Scientist: The target is a SnoaL-like domain-containing protein from Nocardia: MTEISVRSPRALVEGLFQQLPARDADAFVALLAPDAVFEIPFTIPGLPDRLEGREAIREHLAQRWSGLSGIEVHAVRPEVYETTDPELLLVENEVDMTVPGAGRARVRTSVNVVRVRDGEVVLFRDYMDTARLTRLTQ

The starting design is a 64-residue minibinder: SKLYLTPEEEEEYDRVMKRVVEIAKSGDPSLKGELREILKKYPDSENFRIYILRLIVKRILKSQ

Folding the sequences together gives this model.
Amino acid sequence: MTEISVRSPRALVEGLFQQLPARDADAFVALLAPDAVFEIPFTIPGLPDRLEGREAIREHLAQRWSGLSGIEVHAVRPEVYETTDPELLLVENEVDMTVPGAGRARVRTSVNVVRVRDGEVVLFRDYMDTARLTRLTQ
Amino acid sequence: SKLYLTPEEEEEYDRVMKRVVEIAKSGDPSLKGELREILKKYPDSENFRIYILRLIVKRILKSQ
């Protein structure tokens, strides 16, 4: 019965993004299919460009969020766009954050492509704005 | 300096990042020497934590 899974693709994706400030890698991967794929097309040093499976993704996110511990997140503001494919959603994510030395700002940190199937995330493609990270030192 | 830090290196990273945040909040320019020593201690690396630490430290040093 499909109501047992309880969440529409939009609601699932909104929930996924709203939990990001907790930086809880276990909670994030709990929403993923066991064989989900996580991609980072604009990778930077220390980040892989593709991860397969919950455990690889969990380890990556734990490392990523630990590395960002000096950056304070005040709020996240995902804007979710549905597409003509009911499984496929796009997200523009804005974060209200404080970067030491740069102050507090609202920053559009990523565009994400998310595919949901059978109540689970099967693809999370993270177009992180890595150019902004390098500009912090400019 | 590689993809992973040891548990001891992770603990040291956390202490160093906490100190970096404290220096940034203080706004005390006399502490910039300590930031420069941190950059020497953590040279360029493929490790994401070190990459972020260096980026933040450099930003503070430029913010005068």

Where do they meet?

Colleague: The binder's first and third helices face the target's Ile44–Pro48 loop, the stretch from Gln63 to Gly70, the Pro100–Gly101 loop and the helix bearing Leu133 and Thr137. All structures and outcomes here are computed, not measured. Changed residues are always the binder's, and the partners they touch are the target's.

Scientist: Take Ala24 to Pro and Tyr51 to Glu. Ala24 touches Pro100, while Tyr51 rests on Ile44 and Pro45.

Colleague: Predicted affinity falls sharply, and the model cannot place the binder reliably. Proline may disrupt the first helix, and glutamate may suit those nonpolar partners poorly.

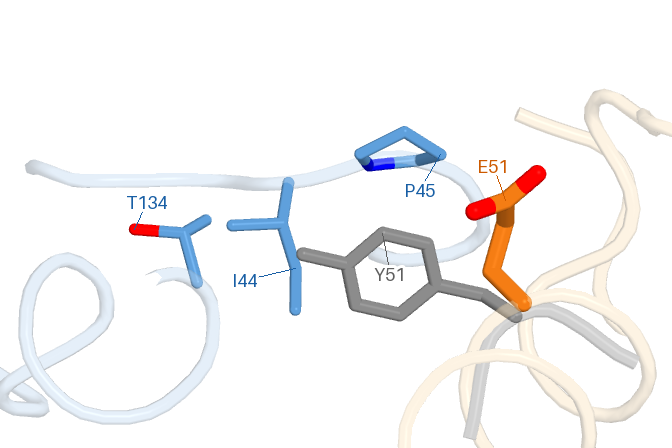
Tyr51 to Glu, overlaid on the earlier pose near Ile44 and Pro45, with the old side chain gray, the new orange and target residues blue. The close-ups each come from a single predicted structure, whose polar contacts are dashed; only those that persist from model to model count as bonds in the text.

Scientist: What about Phe48 to Thr with Lys62 to Met? Phe48 nestles among Ile44, Gly46, Leu47, Arg64, Gly67 and Leu68; Lys62 touches Gln138.

Colleague: That design ranks far lower, with no dependable pose. Threonine is probably too small to fill the ring's space.

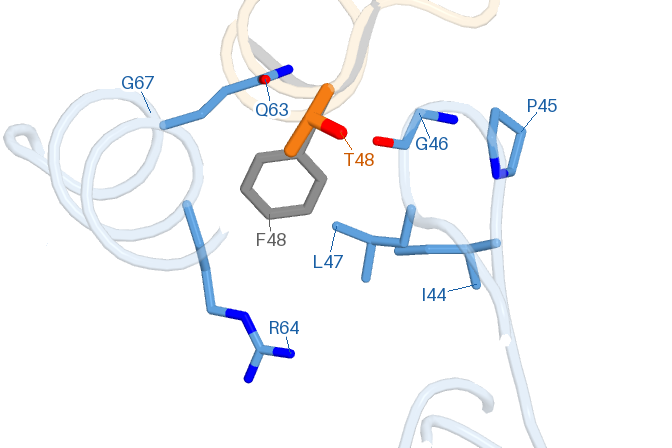
Phe48 to Thr, overlaid on the earlier pose near Ile44, Leu47 and Arg64.

Scientist: And Phe48 to His, plus Lys58 to Leu, where the lysine meets Thr137?

Colleague: Binding is much less likely, by the model, and the placement is uncertain. Histidine keeps a ring, but perhaps too polar a one.

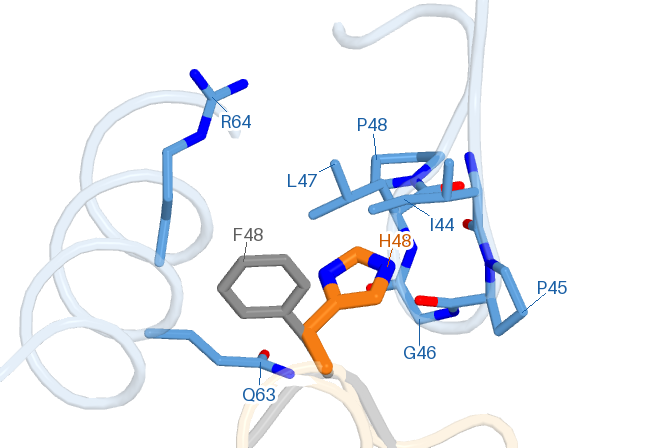
Phe48 to His, overlaid on the earlier pose near Ile44, Leu47 and Arg64.

Scientist: Now Asp14 to Ala, Arg49 to Gln, Ile52 to Glu and Arg59 to Ser. Asp14 grazes Ser66, Arg49 hydrogen-bonds to it, Ile52 contacts Leu68, and Arg59 bonds to Gly101's backbone.

Colleague: Together they are predicted to destabilize the complex severely, leaving no trustworthy pose. Burying a charge against Leu68 is one plausible cause.

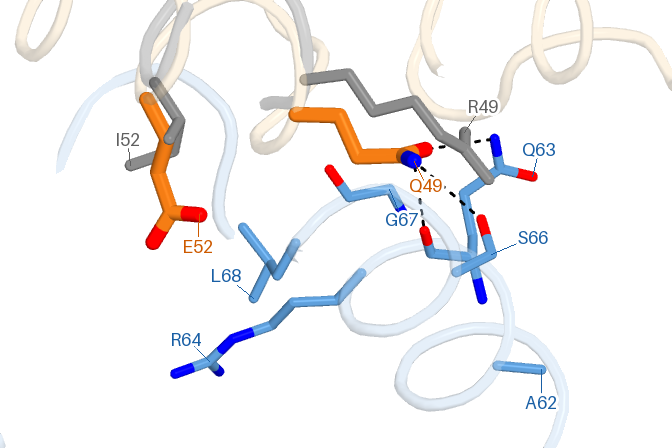
Arg49 to Gln and Ile52 to Glu, near Gln63, Ser66 and Leu68.

Scientist: Suppose Phe48 to Leu, in its hydrophobic niche, comes with Arg59 to Ala, beside Gly101, Ala102 and Leu136.

Colleague: Predicted affinity drops steeply, and the pose is unresolved. Leucine may lack the ring's broad face, though the arginine's removal confounds that reading.

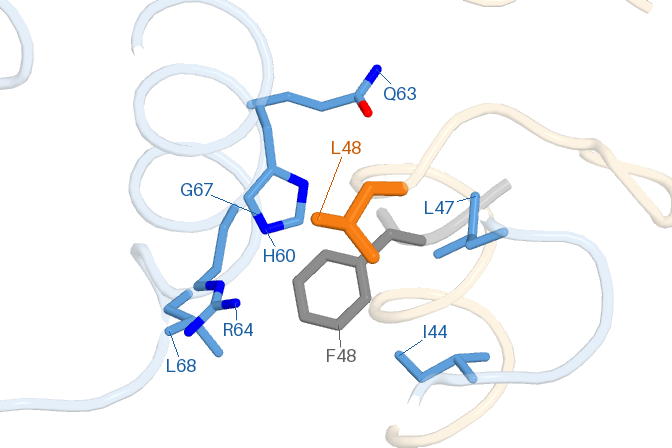
Phe48 to Leu, near Ile44, Leu47 and Leu68.

Scientist: How about Ile52 to Asn and Ser63 to Glu? They touch Leu68 and Gly101, respectively.

Colleague: The design ranks far lower, without a reliable placement. Both polar replacements for Ile52 accompany large losses, suggesting that Leu68 needs a hydrophobic partner.

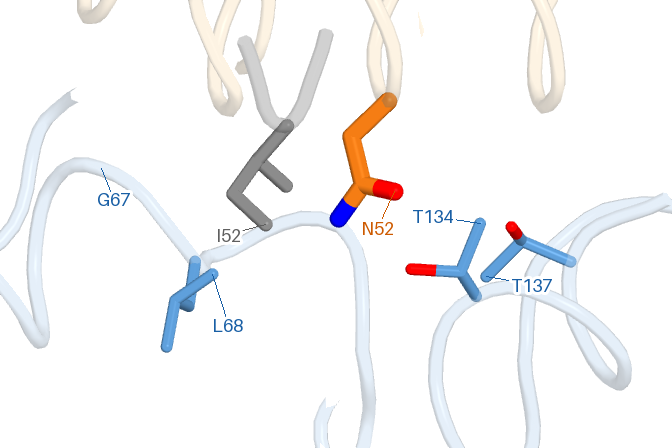
Ile52 to Asn, near Gly67 and Leu68.

Scientist: Then Ser45 to Asp, where serine brushes Pro45, and Phe48 to Tyr, in the niche by Leu47?

Colleague: These are expected to reduce affinity, and the pose stays doubtful. The added hydroxyl may be awkward to bury, or the aspartate may be responsible.

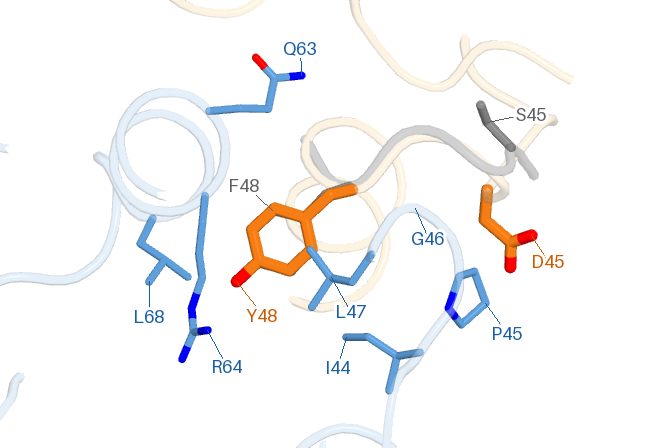
Phe48 to Tyr and Ser45 to Asp, near Pro45, Leu47 and Arg64.

Scientist: Consider Glu10 to Arg and Glu46 to Asp. Glu10 has no steady partner; Glu46 makes a backbone-to-backbone hydrogen bond with Gly46.

Colleague: Predicted affinity rises, making this the incumbent, the best design so far. Asp46 keeps the bond, Arg10 just reaches Gln63, and binder Ile56 gains Ile71. Those modest differences don't clearly explain the gain.

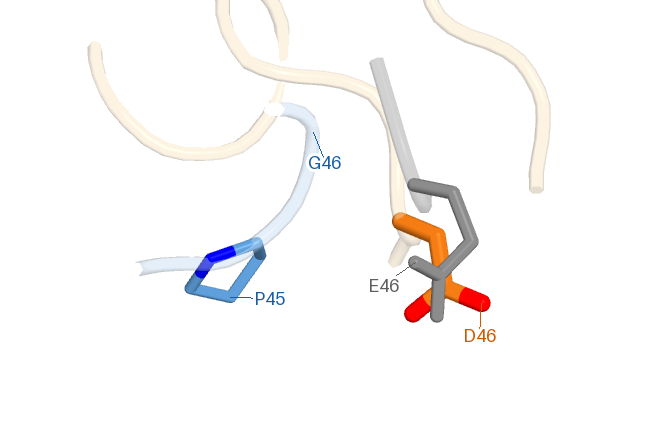
Glu46 to Asp, beside Pro45 and Gly46.

Scientist: On that incumbent, what of Phe48 to Trp, between Leu47 and Leu68, with Arg59 to Ala, where arginine bonds to Gly101?

Colleague: It ranks lower. Trp48 adds Leu133 and a hydrogen bond to Arg64's backbone, but Ala59 only skims its neighbors and binder Tyr51 loses Pro45. Those losses may outweigh the additions.

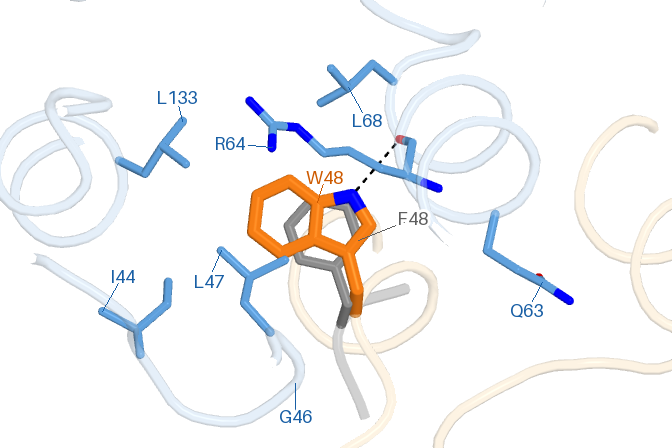
Phe48 to Trp, among Leu47, Arg64, Leu68 and Leu133.

Scientist: Next, Leu3 to Phe and Arg49 to Asp. Leu3 touches Gly46; Arg49 hydrogen-bonds to Gln63 and Ser66.

Colleague: The pair is predicted to stabilize the complex, and both carry forward. Phe3 spreads over Gly46, Leu47 and Pro48. Asp49 makes little contact, but binder Arg10 now bonds to Gln63. Broader loop coverage plausibly helps, as might removing a positive charge near the target's Arg64.

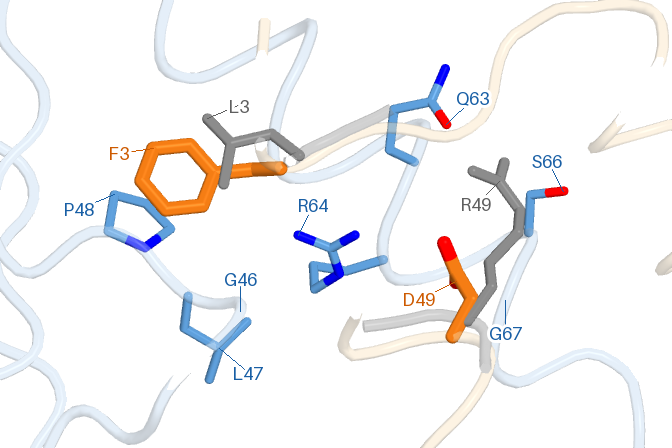
Arg49 to Asp and Leu3 to Phe, near Leu47, Pro48, Gln63 and Arg64.

Scientist: What if we swap hydroxyls, with Phe3 to Tyr and Tyr13 to Phe? Phe3 covers that loop, and Tyr13 bonds to Gly67's backbone.

Colleague: Predicted affinity falls. Neither new ring holds a steady contact. Phe13 cannot make the hydrogen bond, and Tyr3's hydroxyl may fit poorly against the loop.

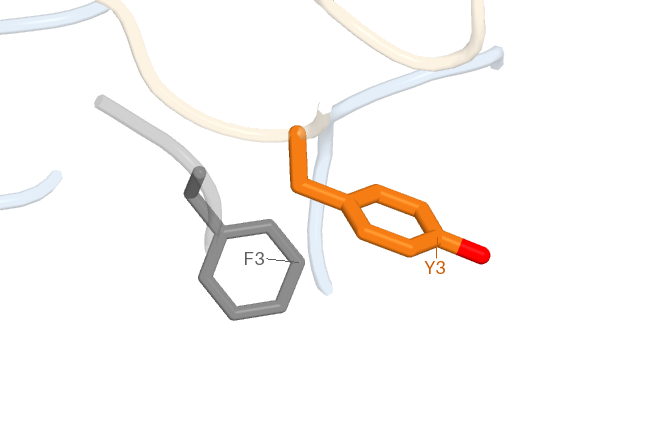
Phe3 to Tyr, with the old binder overlaid on the new pose and no target residue close enough to draw.

Scientist: And Arg10 to Leu with Asp14 to Leu? Arg10 bonds to Gln63, while Asp14 lightly touches Ser66 and Ser69.

Colleague: By the model, binding becomes less likely. Leu10 touches Ser66 but loses the bond, Leu14 remains peripheral, and binder Ile56 loses Ile71. This polar patch probably prefers hydrogen-bonding partners.

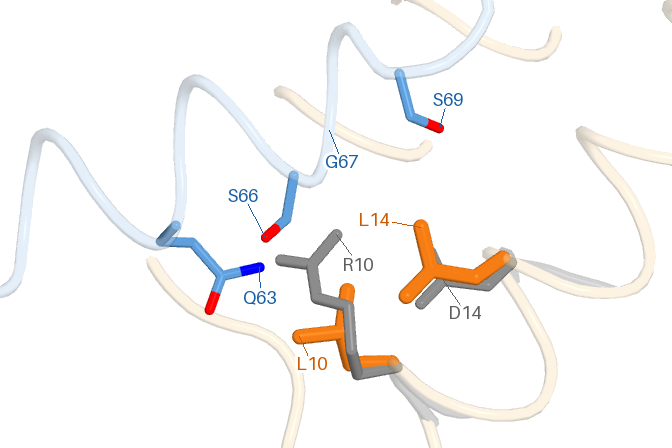
Arg10 to Leu and Asp14 to Leu, near Gln63, Ser66 and Ser69.

Scientist: Take Phe3 to Ile, Tyr4 to Phe, Asp49 to Glu and Leu55 to Arg. Phe3 covers the loop, Tyr4 meets Glu59, His60 and Gln63, Asp49 grazes Gln63 and Gly67, and Leu55 contacts Leu133, Leu136 and Thr137.

Colleague: This ranks below the incumbent. Ile3 and Glu49 bond to Gln63, but Arg10 stops doing so. Ile3 leaves the loop, Phe4 keeps only Gln63, and Arg55 only Thr137. Lost hydrophobic contact is a likely cost.

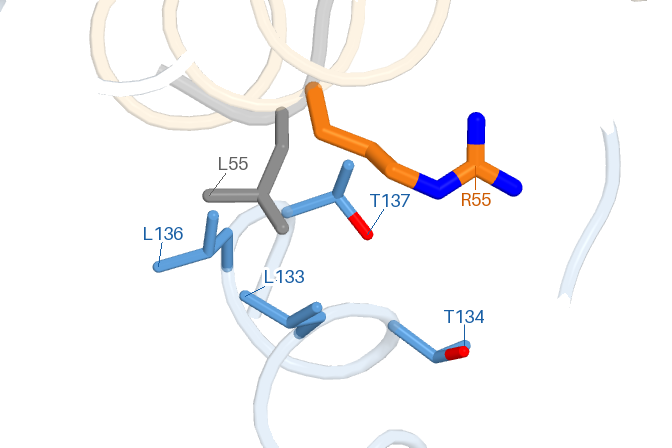
Leu55 to Arg, near Leu133, Leu136 and Thr137.

Scientist: What about Tyr51 to Gln and Arg59 to Ala? Here Tyr51 touches Leu133, and Arg59 lies against Gly101 and Ala102.

Colleague: They are expected to enhance affinity, giving a new incumbent. Gln51 makes only glancing contacts, Ala59 retains Gly101, and binder Phe48 trades Ile44 for Leu133. The contacts offer no clear reason, but neither large side chain seems essential.

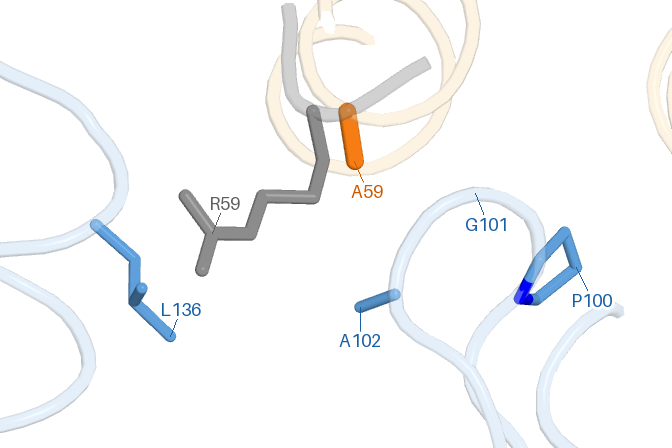
Arg59 to Ala, near Pro100, Gly101 and Ala102.

Scientist: Now Phe3 to Leu and Arg10 to Met. Besides covering the loop, Phe3 bonds through its backbone to Arg64; Arg10 bonds to Gln63 and Ser66, though near Arg64's like charge.

Colleague: Predicted affinity plunges. Leu3 misses Pro48, Met10 makes neither hydrogen bond, and binder Phe48 loses Leu68. Relieving the repulsion apparently cannot compensate.

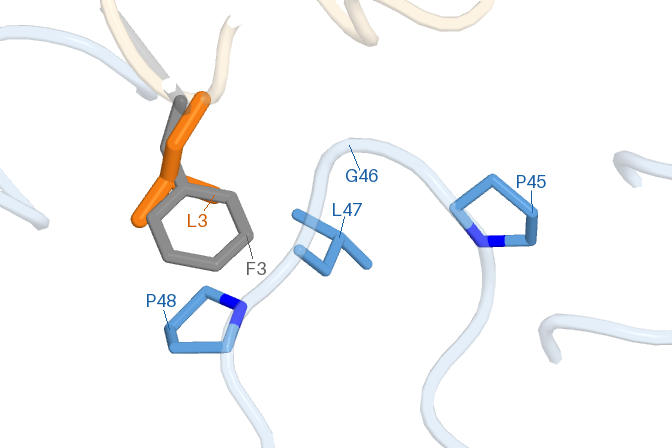
Phe3 to Leu, beside Gly46, Leu47 and Pro48.

Scientist: How do Tyr13 to His and Ile60 to Val fare? Tyr13 bonds to Gly67, and Ile60 touches Pro100.

Colleague: The ranking is essentially unchanged, so the incumbent stays. His13 touches Gly67 without the bond, and Val60 still reaches Pro100. That hydrogen bond may be dispensable if contact remains.

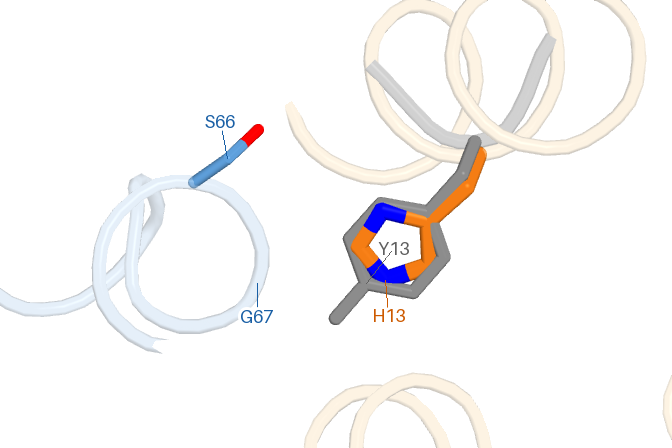
Tyr13 to His, near Ser66 and Gly67.

Scientist: And Arg10 to Leu, at Gln63 and Ser66, with Ala59 to Val, against Gly101?

Colleague: Binding is far less likely, by the model, which settles on no convincing pose. Leucine cannot supply arginine's hydrogen bonds, and branched valine might crowd the target's loop.

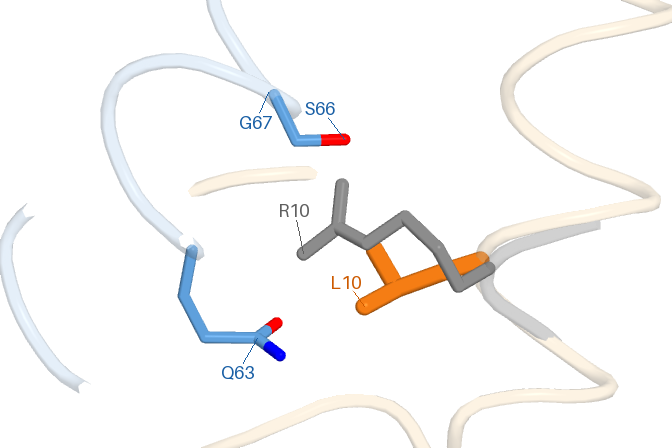
Arg10 to Leu, overlaid on the earlier pose near Gln63 and Ser66.

Scientist: Consider Leu5 to Phe and Asp49 to Tyr. Leu5 brushes Gln63, and Asp49 now forms a salt bridge with Arg64.

Colleague: The complex is predicted to be strongly destabilized. Phe5's backbone bonds to Gln63 and Tyr49 to Arg64's backbone, but the salt bridge and both Arg10 bonds vanish. The added bulk may displace better interactions.

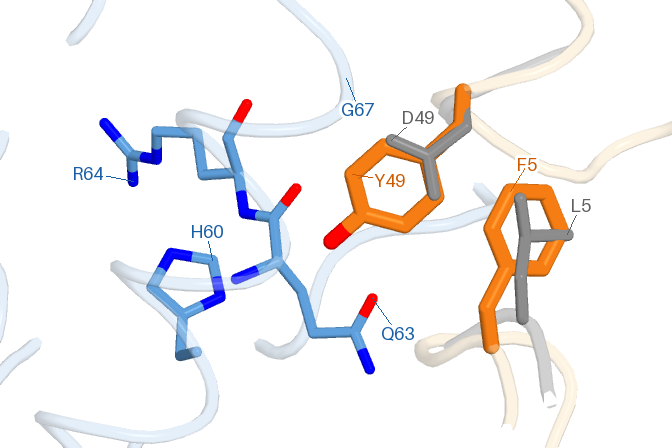
Asp49 to Tyr and Leu5 to Phe, near Gln63, Arg64 and Gly67.

Scientist: What of Phe48 to Trp, Lys58 to Arg, Ala59 to Ser and Ile60 to Val? Phe48 contacts Leu47, Arg64, Leu68 and Leu133; Lys58 grazes Thr137, Ala59 meets Gly101, and Ile60 meets Pro100.

Colleague: Predicted affinity rises, and all four are kept. Trp48 exchanges Leu133 for Gly46 and Gly67, Ser59 bonds to Pro100's backbone, Val60 retains Pro100, and Arg58 has no steady partner. Binder Asp46 loses its backbone bond. The larger ring and serine's bond may help, but tryptophan appeared in a losing design earlier, so context probably matters.

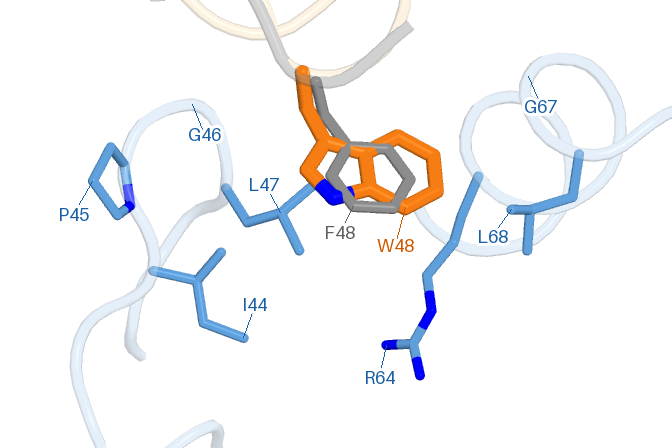
Phe48 to Trp, among Gly46, Leu47, Arg64, Gly67 and Leu68.

Scientist: Which design is best overall?

Colleague: That last one, which ranks far above the start and has a confidently predicted interface: SKFYLTPEEREEYDRVMKRVVEIAKSGDPSLKGELREILKKYPDSDNWDIQILRLIVRSVLKSQ

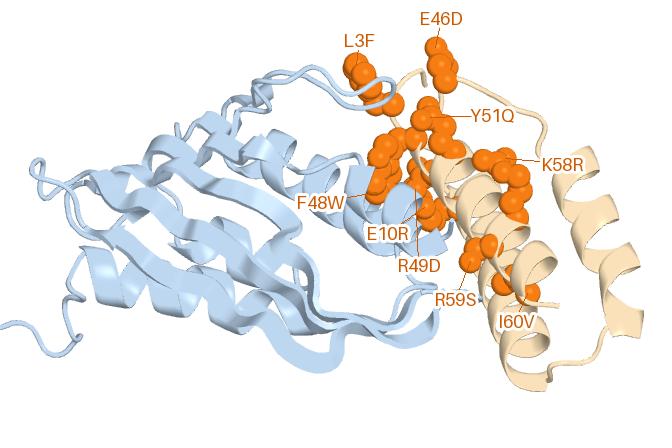
The final complex, with the target pale blue, the binder pale orange and side chains that differ from the start as orange spheres.

Scientist: So what does this target want from a binder?

Colleague: Changes came in groups, so individual roles remain inferences. The predictions favor Phe or Trp at binder position 48, between the target's Leu47 and Leu68, and Phe3 across Gly46 to Pro48. They favor hydrophobic Ile52 against Leu68 and Leu55 against Leu133, with Arg10 hydrogen-bonding to Gln63 and Ser66. Small, acidic Asp49 suits the vicinity of Arg64, and Ser59 suits Pro100's backbone. They disfavor smaller or more polar residues at 48, polar ones at 52 or 55, nonpolar ones at 10, and a bulky ring at 49.